Our starting design is a 63-residue minibinder with three helices, set against a SecY-interacting protein from Oceanospirillaceae.

Target: MTQSASTAQALDRFIDRVLEHQLQQAGRLPLIAFDTQWRSDCYQSEADAGTPTQWRPVRQADISDLFERIGLALEQPIHPDIVTFYSRYWSDPLPALHQSDRLTLLQLWNPEDGERLRSNLLGHALMKTRQKQPLTLFFATTEPDDMFISLNNNDGSVWLEAPGKKPLRKIADSLTAFLDALQPDTLQDQE

Starting binder: METLKEEAKETVSRLTPKEIQRLVDELVEKIMEVEDVDSEEFMRLAWELYYYSSLLWERYRRR

Here is the predicted structure of the unmutated complex.
Amino acid sequence: MTQSASTAQALDRFIDRVLEHQLQQAGRLPLIAFDTQWRSDCYQSEADAGTPTQWRPVRQADISDLFERIGLALEQPIHPDIVTFYSRYWSDPLPALHQSDRLTLLQLWNPEDGERLRSNLLGHALMKTRQKQPLTLFFATTEPDDMFISLNNNDGSVWLEAPGKKPLRKIADSLTAFLDALQPDTLQDQE
Amino acid sequence: METLKEEAKETVSRLTPKEIQRLVDELVEKIMEVEDVDSEEFMRLAWELYYYSSLLWERYRRR
Repeated sequence: MTQSASTAQALDRFIDRVLEHQLQQAGRLPLIAFDTQWRSDCYQSEADAGTPTQWRPVRQADISDLFERIGLALEQPIHPDIVTFYSRYWSDPLPALHQSDRLTLLQLWNPEDGERLRSNLLGHALMKTRQKQPLTLFFATTEPDDMFISLNNNDGSVWLEAPGKKPLRKIADSLTAFLDALQPDTLQDQE
Repeated sequence: METLKEEAKETVSRLTPKEIQRLVDELVEKIMEVEDVDSEEFMRLAWELYYYSSLLWERYRRR
């Protein structure tokens, strides 16, 4: 499986900014209700179901064939930046700002979440193929509504997209550049 | 669009992630059946596919 050292380092830098920002703003890690049916290494402690529990992004330890399987289904390898982006950490989605515009970076919470991502990426890719558009791979949602941010699988460029349309505007030359331009936003408790 | 989105949000608040995934799978099947990829029908289905998929990305935070 091909990964990107440049994007891995950019993601590490961004995660550091997220944690620093969170501790400055809230004085503690964010809380999420402990879900015994949806476990994750992100929980900082074991708890009874429903108990507000601190969590943080944590590195993935296991090697997964998730993106190898996606690439086989799409008959092309998945860009290393996307592989790295989804394979480096377990995390809840991460709010951020890009040039003052709010967005949410998608991440994977646990290995089962990976299969849901695979299904959704394949559905998106099918739509692109039906419309004879280049393959893009989404990795963030934006505010306000109806748009998402994707990576062009061919050249790694980052674009703003709307469903069913051609990509609207190039945002960055690479995922590395995009991540290094992000500022963290505060993680909200989910109690 | 705003009314449709508001109604969809209310409906989804009562659904499990598994039920939302089933809606997504049904939308993919409907999209495959639409012949005209430039039609309003195709564009609406594409929007719905995105909307319900994005809720799965965020819904797992709200357990």

The binder's third helix makes most of the contacts: F42 rests on target M127 and Q131, Y50 on F148 and P163, and W57 on L106 and F138. The end of helix 2 and the following loop form backbone hydrogen bonds with target R130. Residues numbered above 63 always belong to the target, and lower numbers belong to the binder unless marked otherwise. All structures and binding outcomes here are computed, and none has been measured.

We compare each mutant with the reference, the best design so far. Would L49F be a step backward for this binder?

Prediction: No, a step forward. In helix 3, leucine only grazes target G123, whereas phenylalanine lies against N120, G123, H124 and M127. Glycine has no side chain, so it probably leaves a hollow on the target helix that the ring can fill. L49F enters the reference.

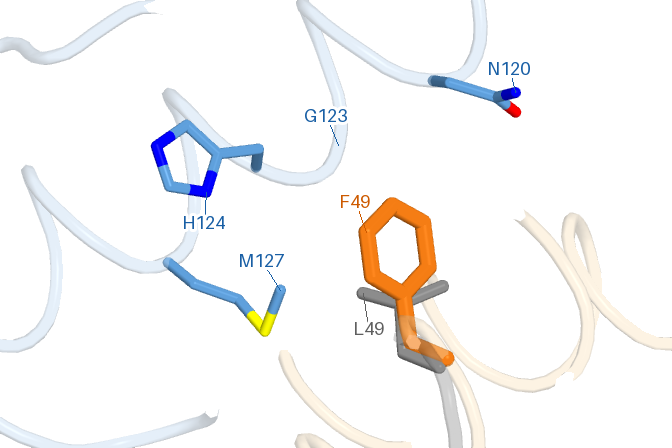
L49F beside target N120, G123, H124 and M127, with the old side chain gray, the new one orange and target residues blue. These views use one predicted model apiece and draw its polar contacts as dashes; some don't hold up in repeat predictions, and the text doesn't count them.

Is R61Y affinity-enhancing, affinity-reducing or affinity-neutral?

Prediction: Affinity-neutral. In the tail after helix 3, tyrosine keeps arginine's contacts with P93 and W109. It gives up a salt bridge to D113, but reaches target W38 and hydrogen-bonds to D92. The gains may simply offset the loss, and the reference stands.

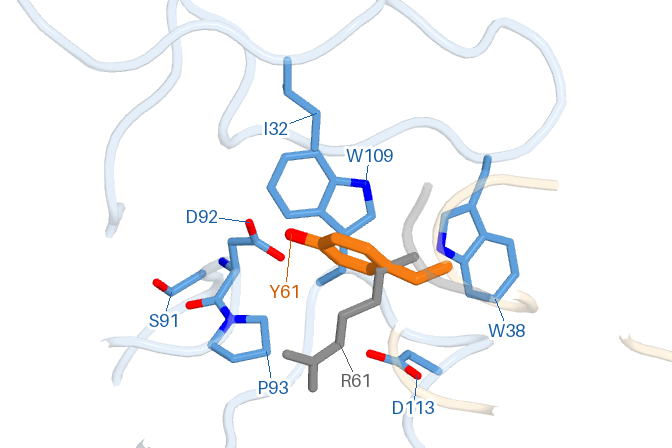
R61Y with target W38, D92, P93, W109 and D113.

Do F42W, A46G and R61H together leave binding unchanged?

Prediction: No, modelled binding goes down. Tryptophan adds contact with R130, while histidine trades the D113 salt bridge and P93 contact for a hydrogen bond to D92. Position 46 hardly meets the target either way, but flexible glycine may destabilise helix 3. We cannot separate these effects, and none of the mutations is kept.

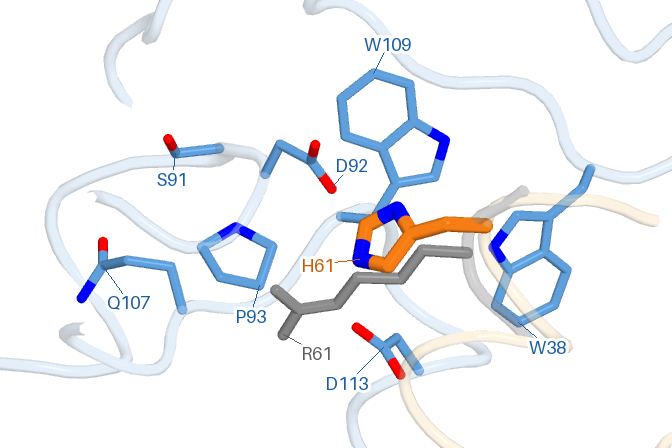
R61H with target D92, P93, W109 and D113.

Would E35K set this binder back?

Prediction: No, it is more like standing still. Reversing a charge near target R130 sounds consequential, but both glutamate and lysine at this loop position only brush it, which may be why charge matters little. The reference keeps E35.

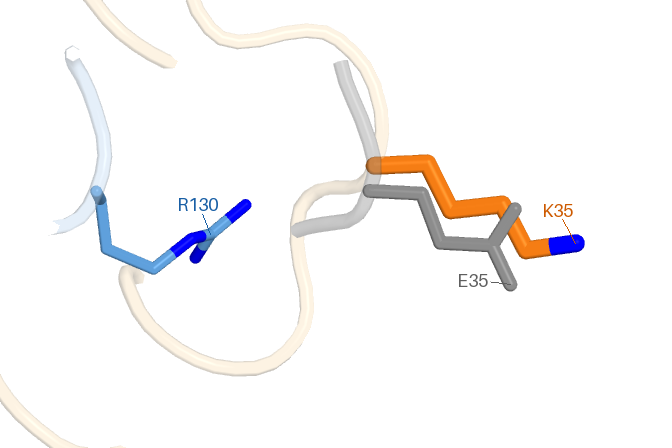
E35K beside target R130.

How would you categorise V24I with M32Q: enhancing, reducing or neutral for affinity?

Prediction: Affinity-enhancing. Both lie in helix 2. Position 24 loses its faint contact with N120, and glutamine stays against L126 but lacks methionine's backbone hydrogen bond to R130. Elsewhere, K5 gains a salt bridge to D145 and F42 reaches R130. The mutated residues' own contacts do not explain the gain, but both are carried forward.

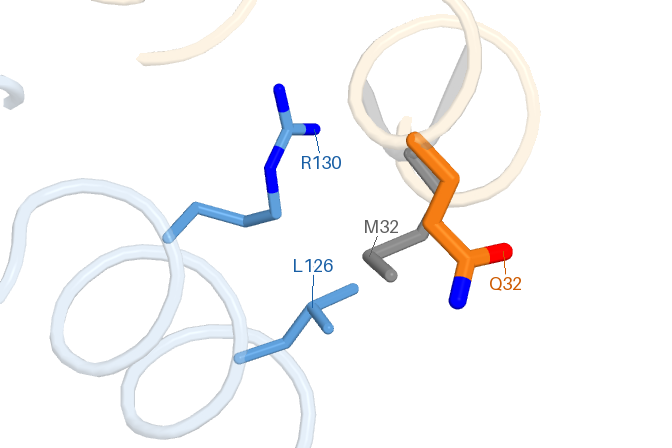
M32Q with target L126 and R130.

Does Q32M with R63Q leave binding unchanged?

Prediction: Yes, essentially unchanged. Restoring methionine recovers the backbone bond to R130, while glutamine at the binder's tip loses a salt bridge to target D35. These changes may cancel, or both may be minor. Neither is adopted.

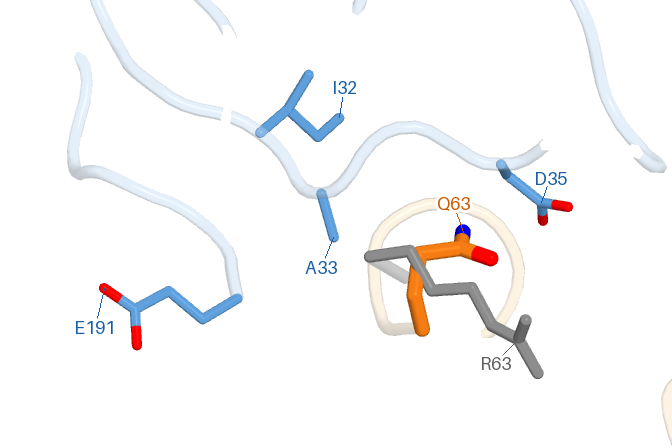
R63Q near target I32, A33, D35 and E191.

Would E2K with S53V be a step backward?

Prediction: No, a step forward. Position 2 has no lasting target contact in either form. In helix 3, serine only skims N120, whereas valine settles against it. Q21 also gains a hydrogen bond to N120, and Y50 exchanges D146 and M147 for H124. Fuller packing by valine is a plausible cause, though E2K could contribute. Both join the reference.

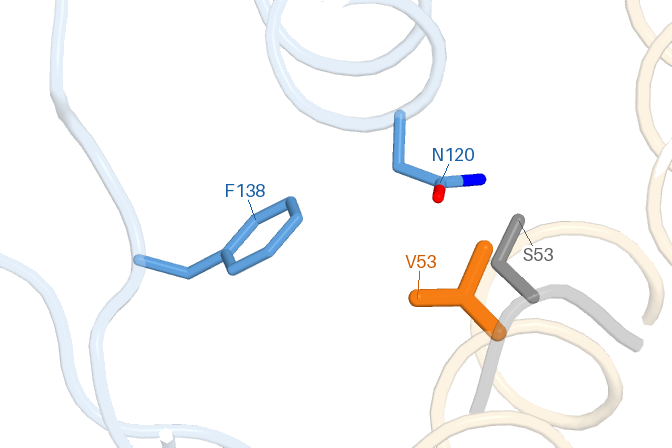
S53V with target N120 and F138.

Does K5E with D25T count as affinity-enhancing, affinity-reducing or affinity-neutral?

Prediction: Affinity-reducing. K5, in helix 1, forms salt bridges with D145 and D146. Glutamate removes both and puts a negative charge near D145, and W47 also loses its hydrogen bond to D146. Position 25 scarcely reaches S119 before or after, so the charge reversal is the likelier cause. We discard both.

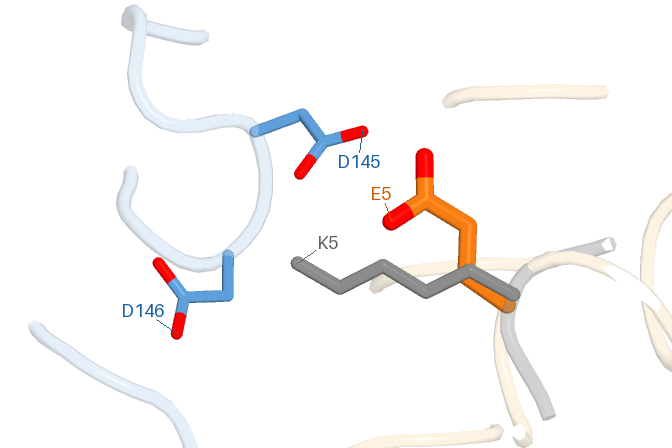
K5E beside target D145 and D146.

Do W47L, E58L and R61Y leave binding where it was?

Prediction: No, computed binding goes up. In helix 3, L47 keeps P163 and L58 keeps T104, although hydrogen bonds to D146 and T141 disappear. Y61 loses arginine's salt bridges to D92 and D113 and finds no stable partner. Now look at R59: it newly rests on P93, hydrogen-bonds to the Q107 backbone and pairs with D113. This rearrangement may outweigh the losses, though no single mutation can claim it. All three enter the reference.

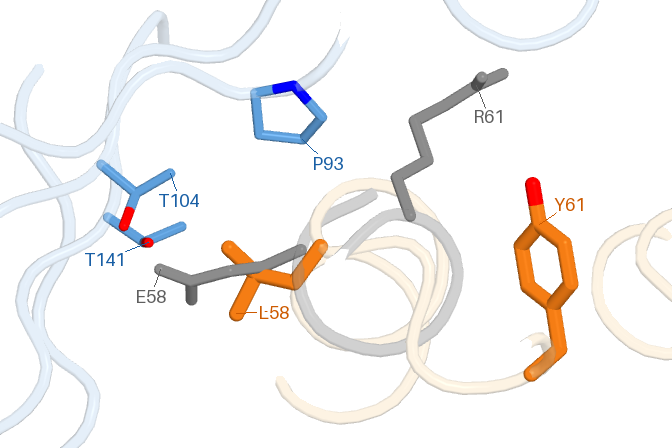
R61Y and E58L near target P93, T104 and T141, with the old binder overlaid on the new pose.

Would M43K, A46P and L47G together move the binder backward?

Prediction: Yes, expected binding worsens. Lysine loses methionine's contact with G164, and glycine nearly lets go of P163. Proline actually makes closer contact with M127, P163 and G164 than alanine does. However, proline and glycine both tend to disrupt helices, and side by side they probably weaken helix 3. The reference stays as it is.

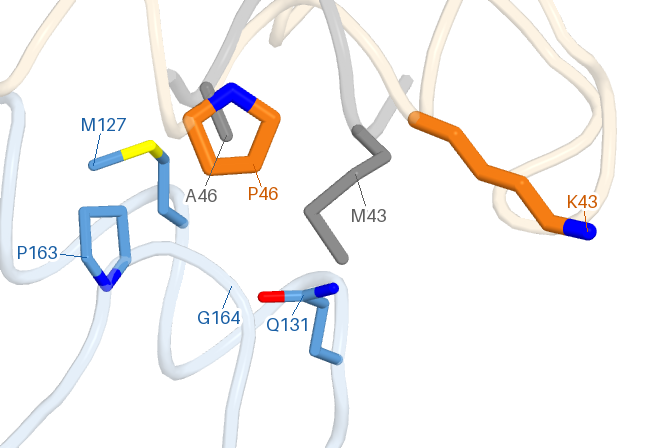
A46P and M43K with target M127, Q131, P163 and G164.

Where would you place the combination of I24N, Y50Q and V53A: affinity-enhancing, reducing or neutral?

Prediction: Strongly affinity-reducing. Alanine loses valine's packing against N120 and F138. Glutamine still meets F148 and P163, but without an aromatic face to lay against their rings, and position 24 remains marginal. R59 also trades its three partners for D92. Thinner hydrophobic packing along helix 3 is a reasonable explanation, and nothing is kept.

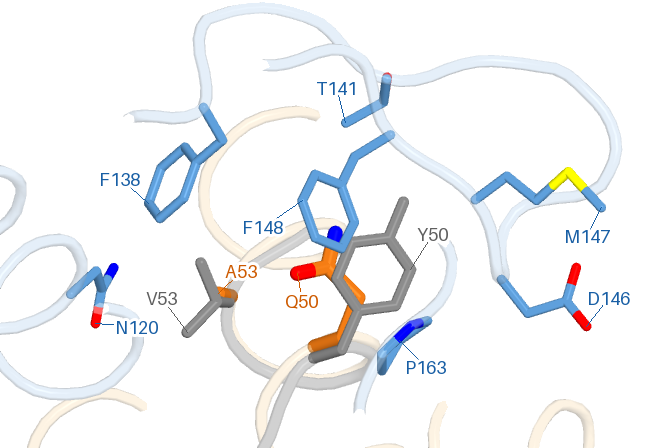
Y50Q and V53A with target N120, F138, F148 and P163.

Does V28I with R59F leave binding unchanged?

Prediction: No, modelled binding falls sharply. Isoleucine in helix 2 sits more firmly on G123, but phenylalanine loses all of arginine's contacts with P93, Q107 and D113, and V53 parts from F138. A nonpolar ring cannot supply a salt bridge, so R59F is the main suspect, although crowding by I28 remains possible. Both are dropped.

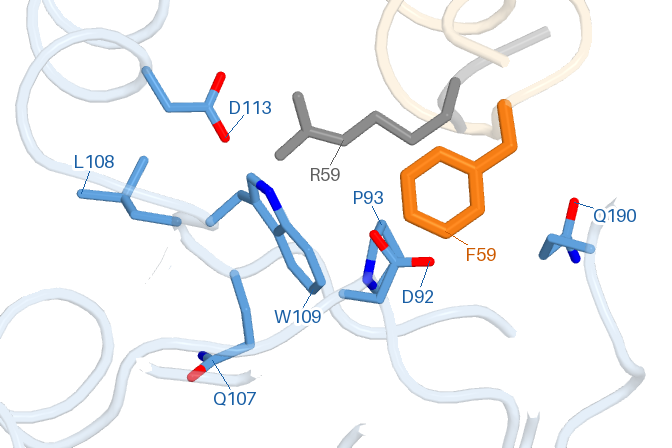
R59F with target P93, Q107 and D113.

Would Q32Y be a step backward?

Prediction: No, the binder holds its ground. Tyrosine lies on L126 as glutamine does, the backbone bond to R130 returns, and F42 gains M127. This site apparently accepts a ring without rewarding it, so Q32 stays.

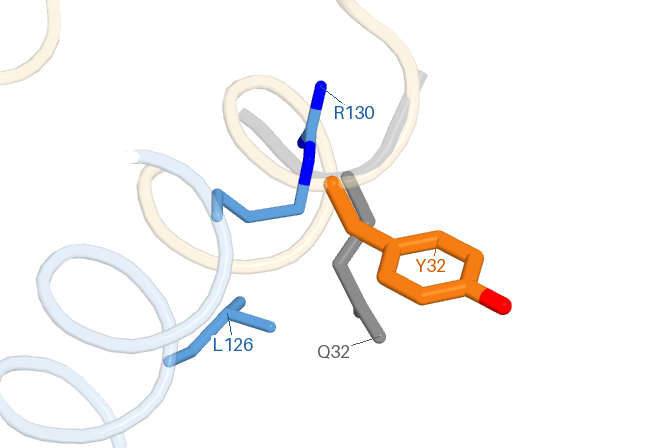
Q32Y beside target L126 and R130.

Is D25L with F42Y enhancing, reducing or neutral for affinity?

Prediction: Affinity-neutral. Leucine, like aspartate, only grazes S119. Tyrosine keeps Q131 but loses R130, while Q21 gains a hydrogen bond to S119. The aromatic ring survives, which may be enough at position 42. Neither mutation is retained.

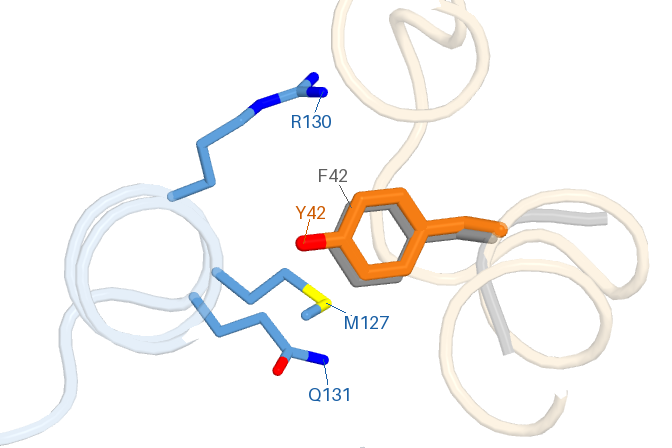
F42Y with target M127, R130 and Q131.

Do F42W and W57F leave binding as it is?

Prediction: Yes, about the same. W42 keeps Q131 and swaps R130 for M127. F57 loses L108 and tryptophan's hydrogen bond to N120, yet packs among L106, D113, R116, L117 and N120, and P17 and L56 gain contact with R116. Aromatic packing may matter more here than that hydrogen bond. The reference is unaltered.

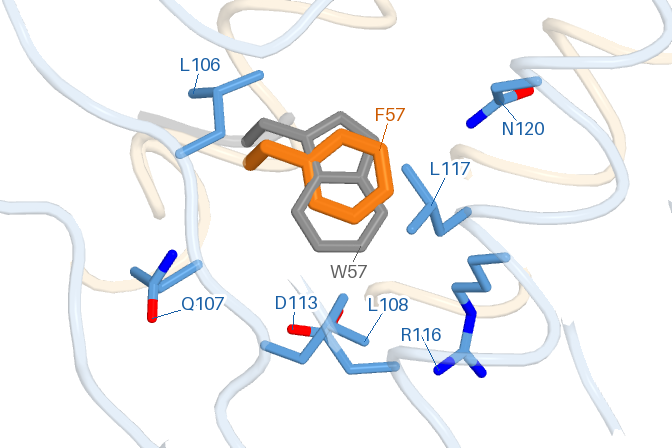
W57F among target L106, L108, D113, R116, L117 and N120.

Would I24L, Q32A and E35K together be a setback?

Prediction: No, more like standing still. Position 24 still just brushes N120. Alanine gives up L126 but gains a backbone hydrogen bond to R130, while position 35 loses one. Such bonds need no particular side chain, which may explain this region's tolerance. These mutations are not carried forward.

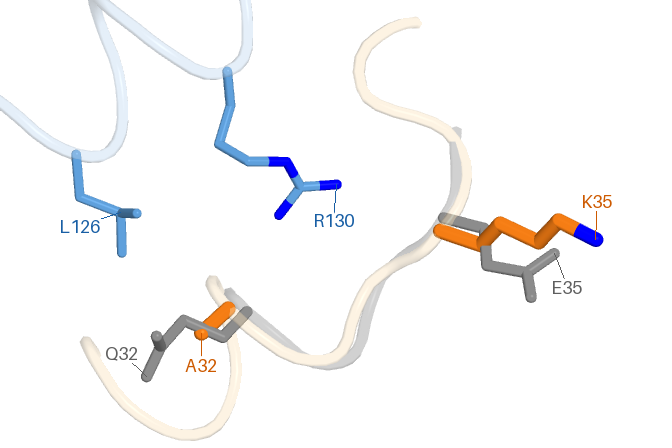
Q32A and E35K with target L126 and R130.

The best design overall therefore carries E2K, V24I, M32Q, W47L, L49F, S53V, E58L and R61Y. It is predicted to bind far better than the start, and its interface is modelled with confidence.

Final binder: MKTLKEEAKETVSRLTPKEIQRLIDELVEKIQEVEDVDSEEFMRLALEFYYYVSLLWLRYYRR

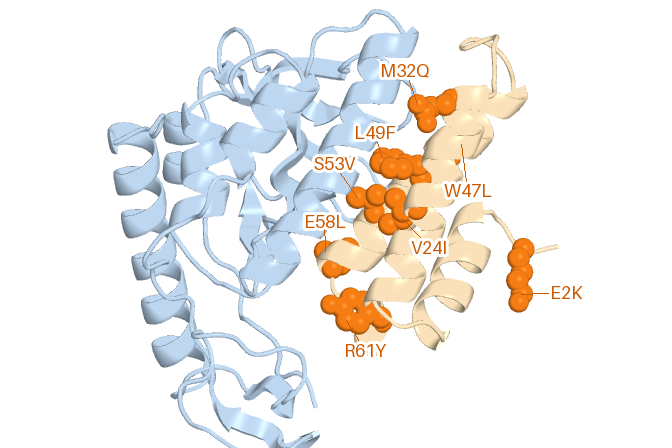
The final complex, with the target pale blue, the binder pale orange and side chains that differ from the start as orange spheres.

So what does this target want from a binder? The predictions favor a hydrophobic face on helix 3. The clearest case, tested alone, is phenylalanine at 49 over target G123, H124 and M127. Combined mutants suggest keeping an aromatic ring at 50 against F148 and P163, and valine at 53 against N120 and F138. Positions 42 and 57 appear to accept more than one aromatic residue, and leucine serves at 47 and 58.

Around that face, the predictions favor positive charge toward the target's acidic patches: arginine at 59 for D113 and the Q107 backbone, and probably lysine at 5 near D145 and D146, although its salt bridges are not among the final contacts. The backbone at 31, 34 and 35 holds target R130, and side chains at 32 and 35 can vary.

The changes to avoid, each inferred from a mutant with several mutations, are an acid at 5, smaller side chains at 50 and 53, loss of arginine at 59, and glycine or proline within helix 3.